Side-chain mutations in a nanobody directed at an HxlR family regulator

A surface that mixes hydrocarbon with charge poses a chemical problem: a binder must cover the nonpolar groups without leaving the charged ones deprived of water or a partner. The largely helical site considered here, on an HxlR family transcriptional regulator from Actinomycetes, placed leucines, valines and alanines beside glutamates and arginines. All structures and effects were obtained by computation rather than by experiment.

Target sequence: MSPVIQVPVTRADRDTCDVSGVLSRVGEKWSVLILALLAERPYGFNELDRAVEGLSRRILTRTLRLLEADGLIEREVTETPARVEYRITGLGRSLLPLVLAIGRWAVEHAGEIAAAQARFTDAGRASHEG

Starting nanobody (VHH) sequence: EVQLVESGGGLVQPGGSLRLSCAASGRTFSIKSMAWFRQAPGQEREFVAGINLKSGDILYADSVRGRFTNSRDNSKNTLYLQMNSLRAEDTAVYYCAAGFLSFRRPLRREELYSYWGQGTLVTVSS

Computed backbone of the complex, before any changes:
């Protein structure tokens, strides 16, 4: 199921529903990986850091803040024992299949995309050398 | 496109063994994990075993640990499931699944796998 995006977008549409922020999450590699992990179970910060190769703690912190701000995950604090966990929300779980579908599309068209990128780079190199 | 084809299902007596195969074809370089799921009549599909294709790390469902062995042949893009000491409750359609997300250990949730085979039936009955 795909969302219906109306054109033109009015000021009132933007004020009541800010889809641009959510669409940014769809395109972020780290957001997708974190949402996928949290769909399985809650995780602490250090567990997330260890689960994803190449993810710096700075980027993880930023990603978690953005996802929490958009209501896609929530931060839980327990006191006995003291710990902090992150978990996916119902909203986040509803978004996950859509971002995975986009990922699948990218994989299925990877060769065509790579060829286009190579042509663009070659054209740019030739112009620069000229 | 990634295509998965399972084989090796059949009828076996309790305590017997079967080996399932899943051959992956197409753009297999994009696959980062593979797993077996199964679905018994009237039940939801459940995770059986998974493998991370880069690290080789394997995860088993508790119900099959010690009886099933997940393995692969990288040269043929084939995932195997050796099933020993089979029980009546192992009767199900077994599905091969593959995903493009890369994590240290395989994930257990079916929605995280993007490619699926059509399934192979395993019946354990005396």

Residues were numbered sequentially along each chain, without an antibody numbering scheme. Most starting contacts came from the binder's third complementarity-determining loop, CDR3. Each variant was made from, and compared with, the best design so far, termed the current lead.

Predicted affinity following L101→F and L112→Y turned out far lower. Binder L101 had rested against target L33 and L100, and binder L112 against target A36. The aromatic replacements may have been too bulky, but the variant could not be placed reliably, and neither mutation could be blamed individually.

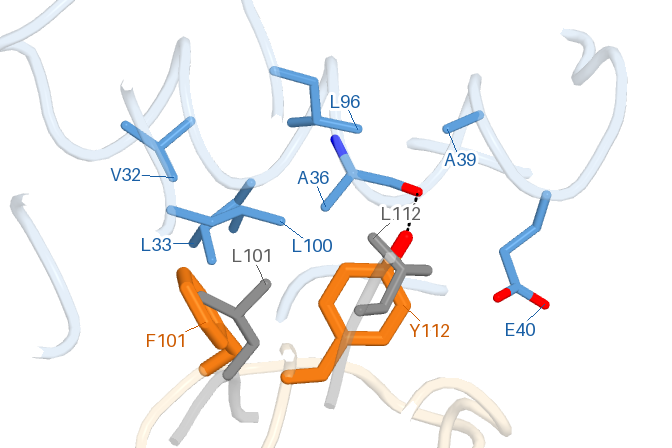
Binder L101→F and L112→Y near target L33, A36 and L100, with old side chains gray, new ones orange and target residues blue. Here and below, any dashes link polar atoms that lie close in one sampled model; the discussion ignores those that don't recur across predictions.

The pair L101→V and R109→K was judged a loser for predicted binding. Binder R109 had lain against target A39 and E40, hydrogen-bonding to the A39 backbone. Although valine preserved hydrophobicity and lysine preserved charge, no dependable binding geometry emerged, suggesting that shape mattered at one or both positions.

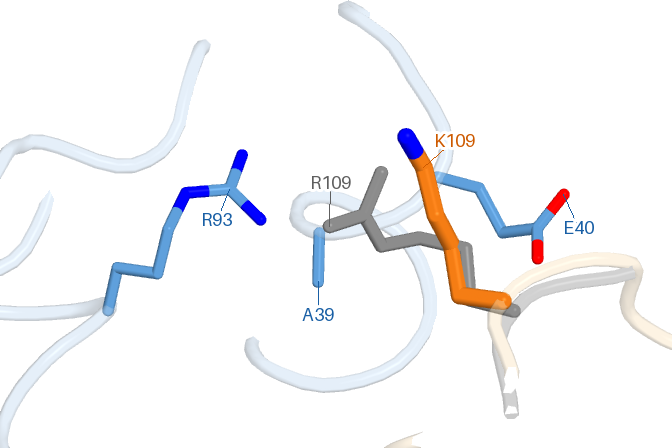
Binder R109→K beside target A39, E40 and R93.

By the model's reckoning, the R104→K variant bound about as well as the current lead. Lysine kept both the hydrogen bond to the target R50 backbone and the main-chain pairing with target A51, while lying against target R50, A51 and E53. Arginine's guanidinium group thus appeared dispensable. The starting design remained the lead.

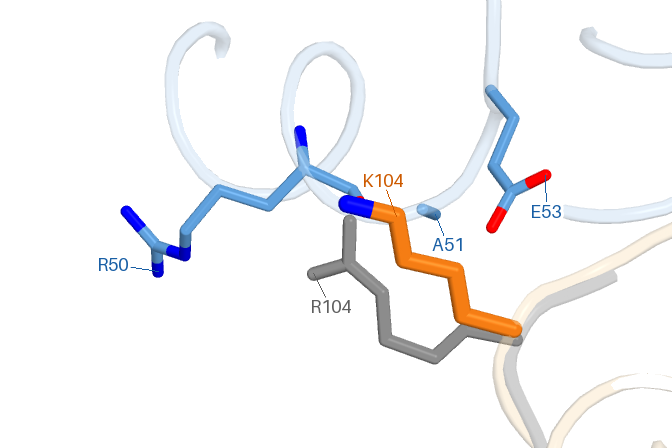
Binder R104→K beside target R50, A51 and E53.

The mutation F103→V represented a large gain for predicted binding and gave a new lead. Phenylalanine had contacted target L33, A36, L37 and V52, whereas valine reached only the two leucines. Binder R109 exchanged its contacts with target A39 for a backbone hydrogen bond to target E40, which binder L112 now also touched. The smaller side chain may have let the loop settle more comfortably.

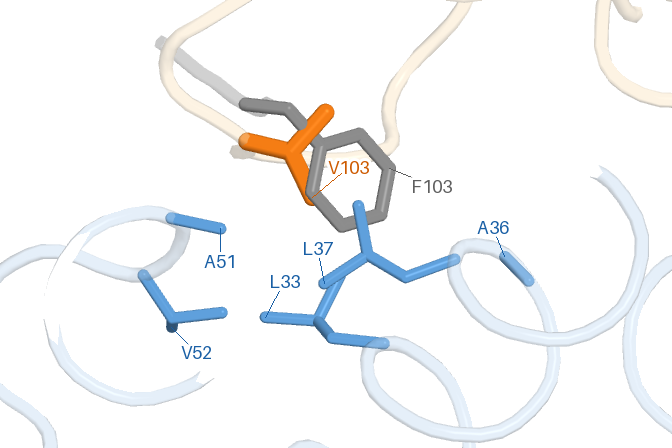
Binder F103→V among target L33, A36, L37 and V52.

Within the binder, L101→W, R104→Y and Y115→K together sharply decreased predicted affinity. In the lead, binder L101 sat on nonpolar surface, binder R104 bonded to the backbone of target R50 and A51, and binder Y115 touched target V107. Crowding by tryptophan was one plausible cause, but the variant yielded no trustworthy complex to inspect.

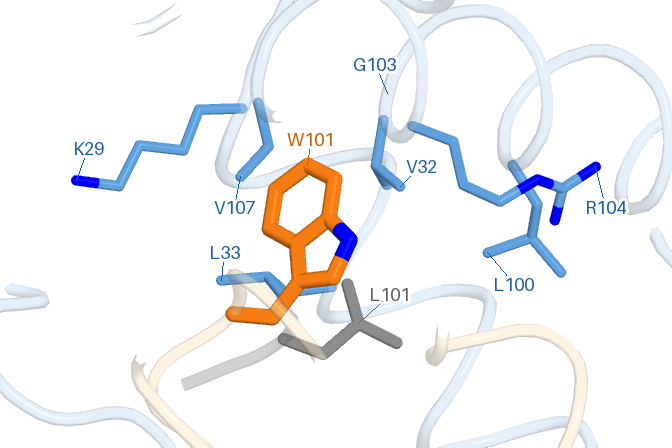
Binder L101→W near target V32, L33 and L100.

Modelled affinity following F100→W and S102→D turned out higher, and both were carried forward. Tryptophan met the same target residues as phenylalanine, L100, G103, R104 and V107, perhaps covering more of the space over the glycine. Aspartate only grazed target L33, where serine had grazed L33 and V52. Binder L101 gained contact with target A36, and binder R105 with target L37, although R105 also approached the like-charged target R50. Binder S30 left target V107, and binder R104 lost its bond to target R50. Neither mutation could be credited alone.

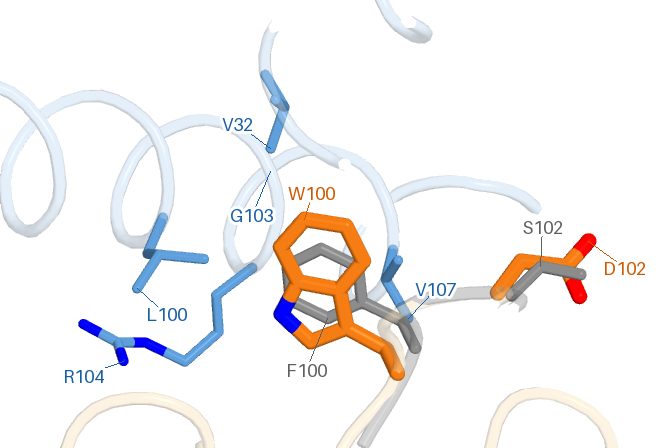
Binder F100→W and S102→D with target V32, L100, G103, R104 and V107.

Retested in this lead, R104→K was judged essentially neutral for predicted binding and was not retained. Arginine had formed a salt bridge with target E53; lysine simply lay against target A51 and E53, preserving the main-chain bond to A51. The salt bridge seemed to add little, as is common when water competes for exposed charges.

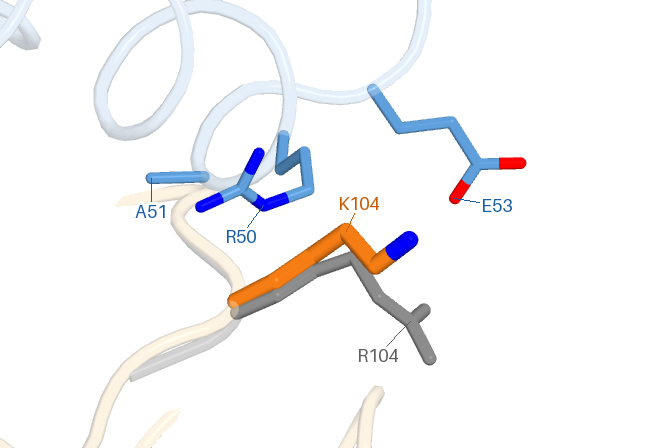
Binder R104→K near target R50, A51 and E53.

The variant combining N52→R, R104→K and E111→I was computed to be a weaker binder than the current lead. Binder position 52, in CDR2, made no persistent target contact before or after, and lysine again gave up the bridge to target E53. Isoleucine met target P97, whereas glutamate had only brushed target R93 and L100. Binder R105 gained a hydrogen bond to target Y43, while binder R109 lost contact with target A39. These contacts did not clearly explain the decline.

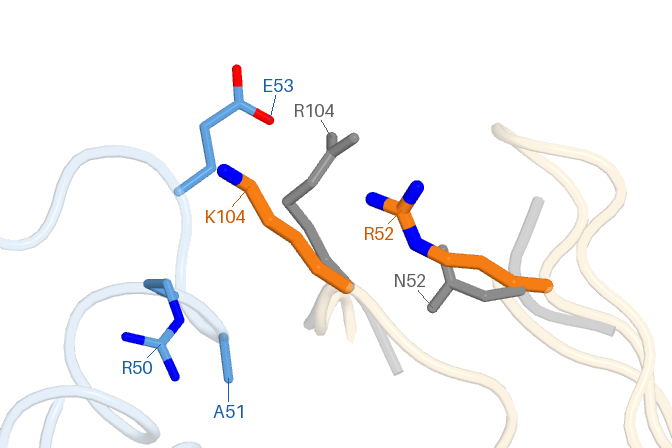
Binder R104→K and N52→R with target R50, A51 and E53.

Taken together, V103→F, L107→N and R109→D were a large loss for predicted binding, leaving no credible bound arrangement. The first reversed a favorable mutation beside target L33 and L37. The others replaced two side chains resting on target E40, and aspartate might have repelled that glutamate. Their separate contributions remained unresolved.

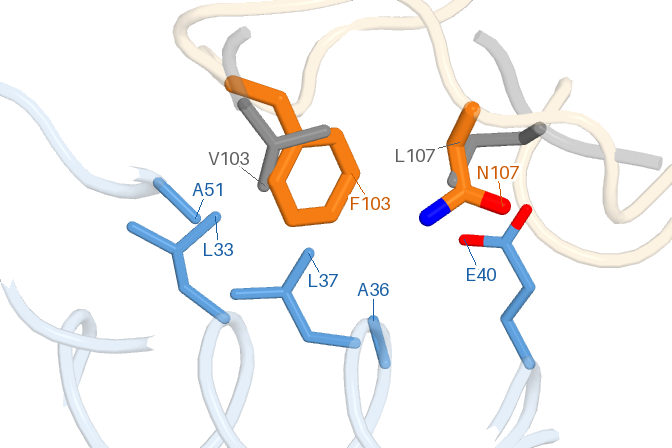
Binder V103→F and L107→N near target L33, A36, L37 and E40.

Within the binder, N52→R with R104→K decreased predicted affinity. Binder R52 formed a salt bridge with target E53, which asparagine had not engaged, while position 104 lost its own. Binder S30 regained target V107, but binder R105 and R109 lost their respective packing against target L37 and A39. Because R104→K alone had been neutral, N52→R was the likely liability, at least alongside lysine, despite its new ion pair.

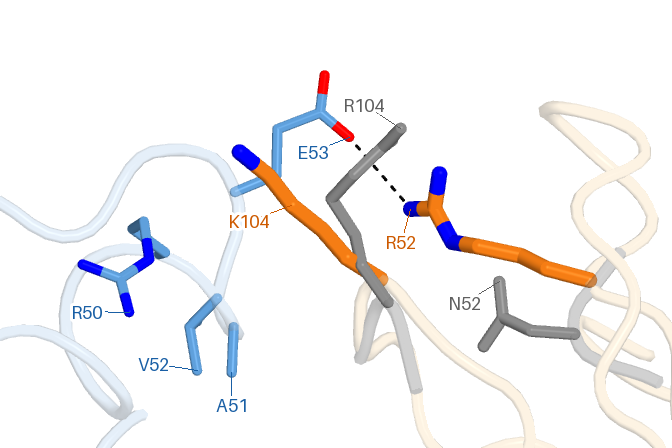
Binder R104→K and N52→R beside target R50, A51, V52 and E53.

Computed affinity following G99→T, R104→T and E111→I turned out higher, and all three entered the lead. Binder T104 gave up the salt bridge to target E53 but kept the main-chain pairing and added hydrogen bonds to the backbone of target R50 and A51. A short hydroxyl-bearing side chain can make such bonds with little loss of flexibility. Binder I111 replaced glutamate's glancing contacts with packing on the nonpolar ring of target P97, while binder position 99 still made no lasting contact. Since E111→I had also appeared in a weaker variant, it did not guarantee improvement, and no mutation here was isolated.

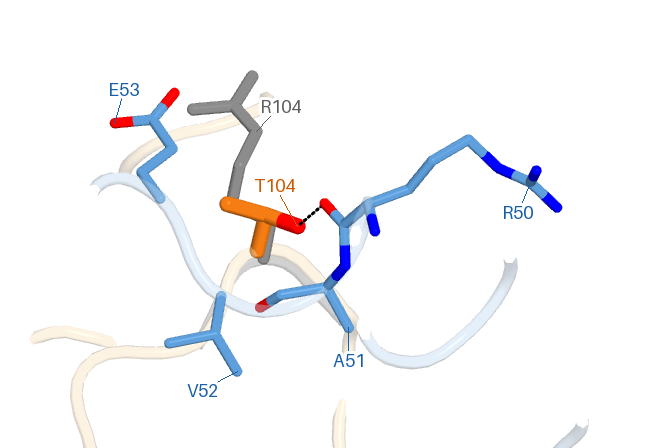
Binder R104→T beside target R50, A51, V52 and E53.

The pair D102→T and R108→P was judged a heavy loser for predicted binding. Threonine, like aspartate, only skimmed target L33, additionally brushing target K29. Proline touched target E40 but, lacking an amide hydrogen, could not donate the backbone hydrogen bond that binder R108 had made to it. Binder R109 also lost its bond to E40, binder L107 its packing there, and binder V103 its contact with target L33. This pattern pointed to proline without proving it responsible.

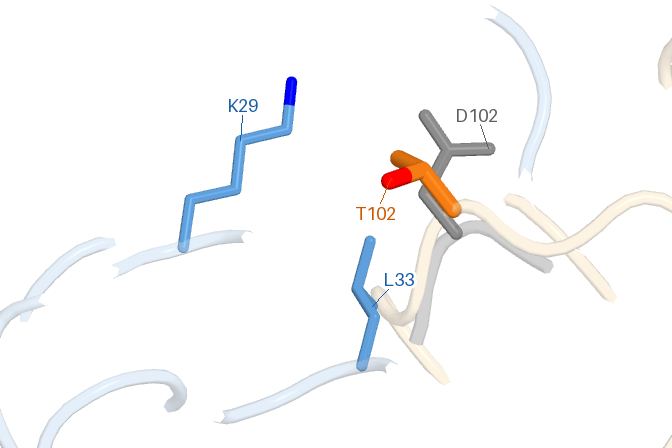
Binder D102→T near target K29 and L33.

By the model's reckoning, the variant with R108→L, R109→G and Y115→R bound more weakly than the current lead. Both backbone bonds to target E40 survived, but glycine lost arginine's packing on E40 and its bond to target A39. Binder position 115 traded packing on target R104 for a salt bridge with target E108, and binder R27 and S114 lost hydrogen bonds. Neither the new bridge nor removal of a positive charge near target R93 appeared to compensate.

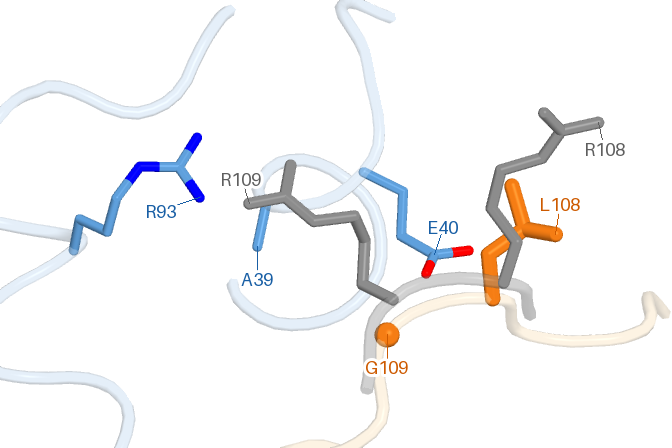
Binder R109→G and R108→L beside target A39, E40 and R93.

The combination of T104→K, R108→L and S114→A amounted to a loss for predicted binding. Binder L108 kept the backbone bond to target E40, and binder A114 kept serine's contacts with target R104. Lysine retained the main-chain pairing but lacked threonine's additional bonds to target R50 and A51, the most visible explanation, though not one tested separately.

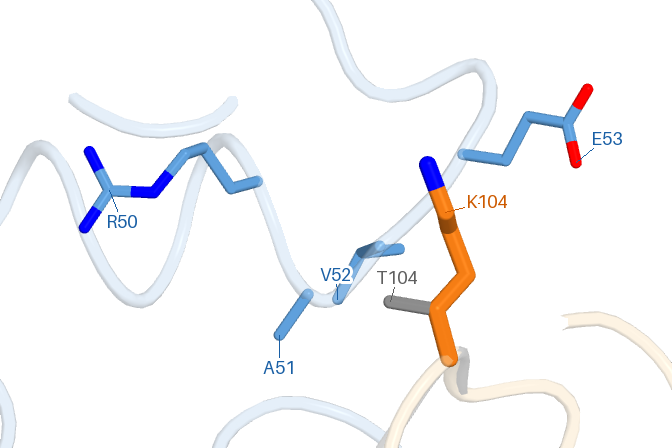
Binder T104→K beside target R50, A51, V52 and E53.

Within the binder, R27→L, L101→F and T104→A greatly decreased predicted affinity, and no reliable complex was obtained. Binder R27, in CDR1, had bonded to the backbone of target V107, and binder T104 to that of target R50 and A51; neither replacement side chain could do so. Phenylalanine may also have fitted poorly where leucine had met target L33, A36 and L100.

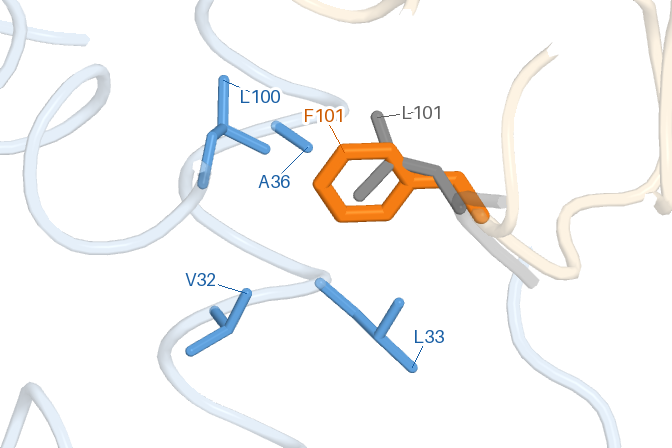
Binder L101→F among target V32, L33, A36 and L100.

The best design overall carried G99→T, F100→W, S102→D, F103→V, R104→T and E111→I. It was predicted to bind far better than the starting nanobody, through a confidently modelled interface.

Final sequence: EVQLVESGGGLVQPGGSLRLSCAASGRTFSIKSMAWFRQAPGQEREFVAGINLKSGDILYADSVRGRFTNSRDNSKNTLYLQMNSLRAEDTAVYYCAATWLDVTRPLRREILYSYWGQGTLVTVSS

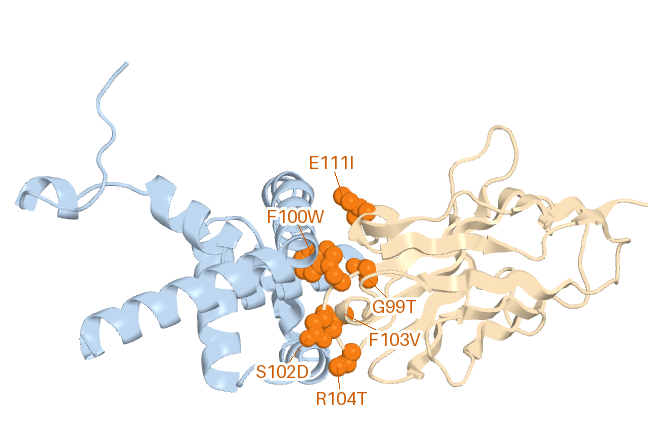
The whole final complex, with the target pale blue, the binder pale orange and side chains differing from the start as orange spheres.

The predictions favored a CDR3 with closely sized nonpolar side chains: an aromatic at binder position 100 over target G103, leucine at 101 against target L33, A36 and L100, and valine rather than phenylalanine at 103, the only improvement traced to a single mutation. Binder L107, I111 and L112 extended this packing to target E40, P97 and A36. The favored polar contacts relied heavily on backbone atoms, with binder T104 engaging target R50 and A51, and the main chain of binder positions 108 and 109 holding target E40.

The predictions disfavored arginine at binder position 52 and, with the caveat that these mutations came in combinations, proline at 108 and every tested replacement of binder L101 or R109. Added salt bridges were no assurance of a gain; the target was modelled as best served by fitted hydrophobic packing and preserved backbone hydrogen bonds.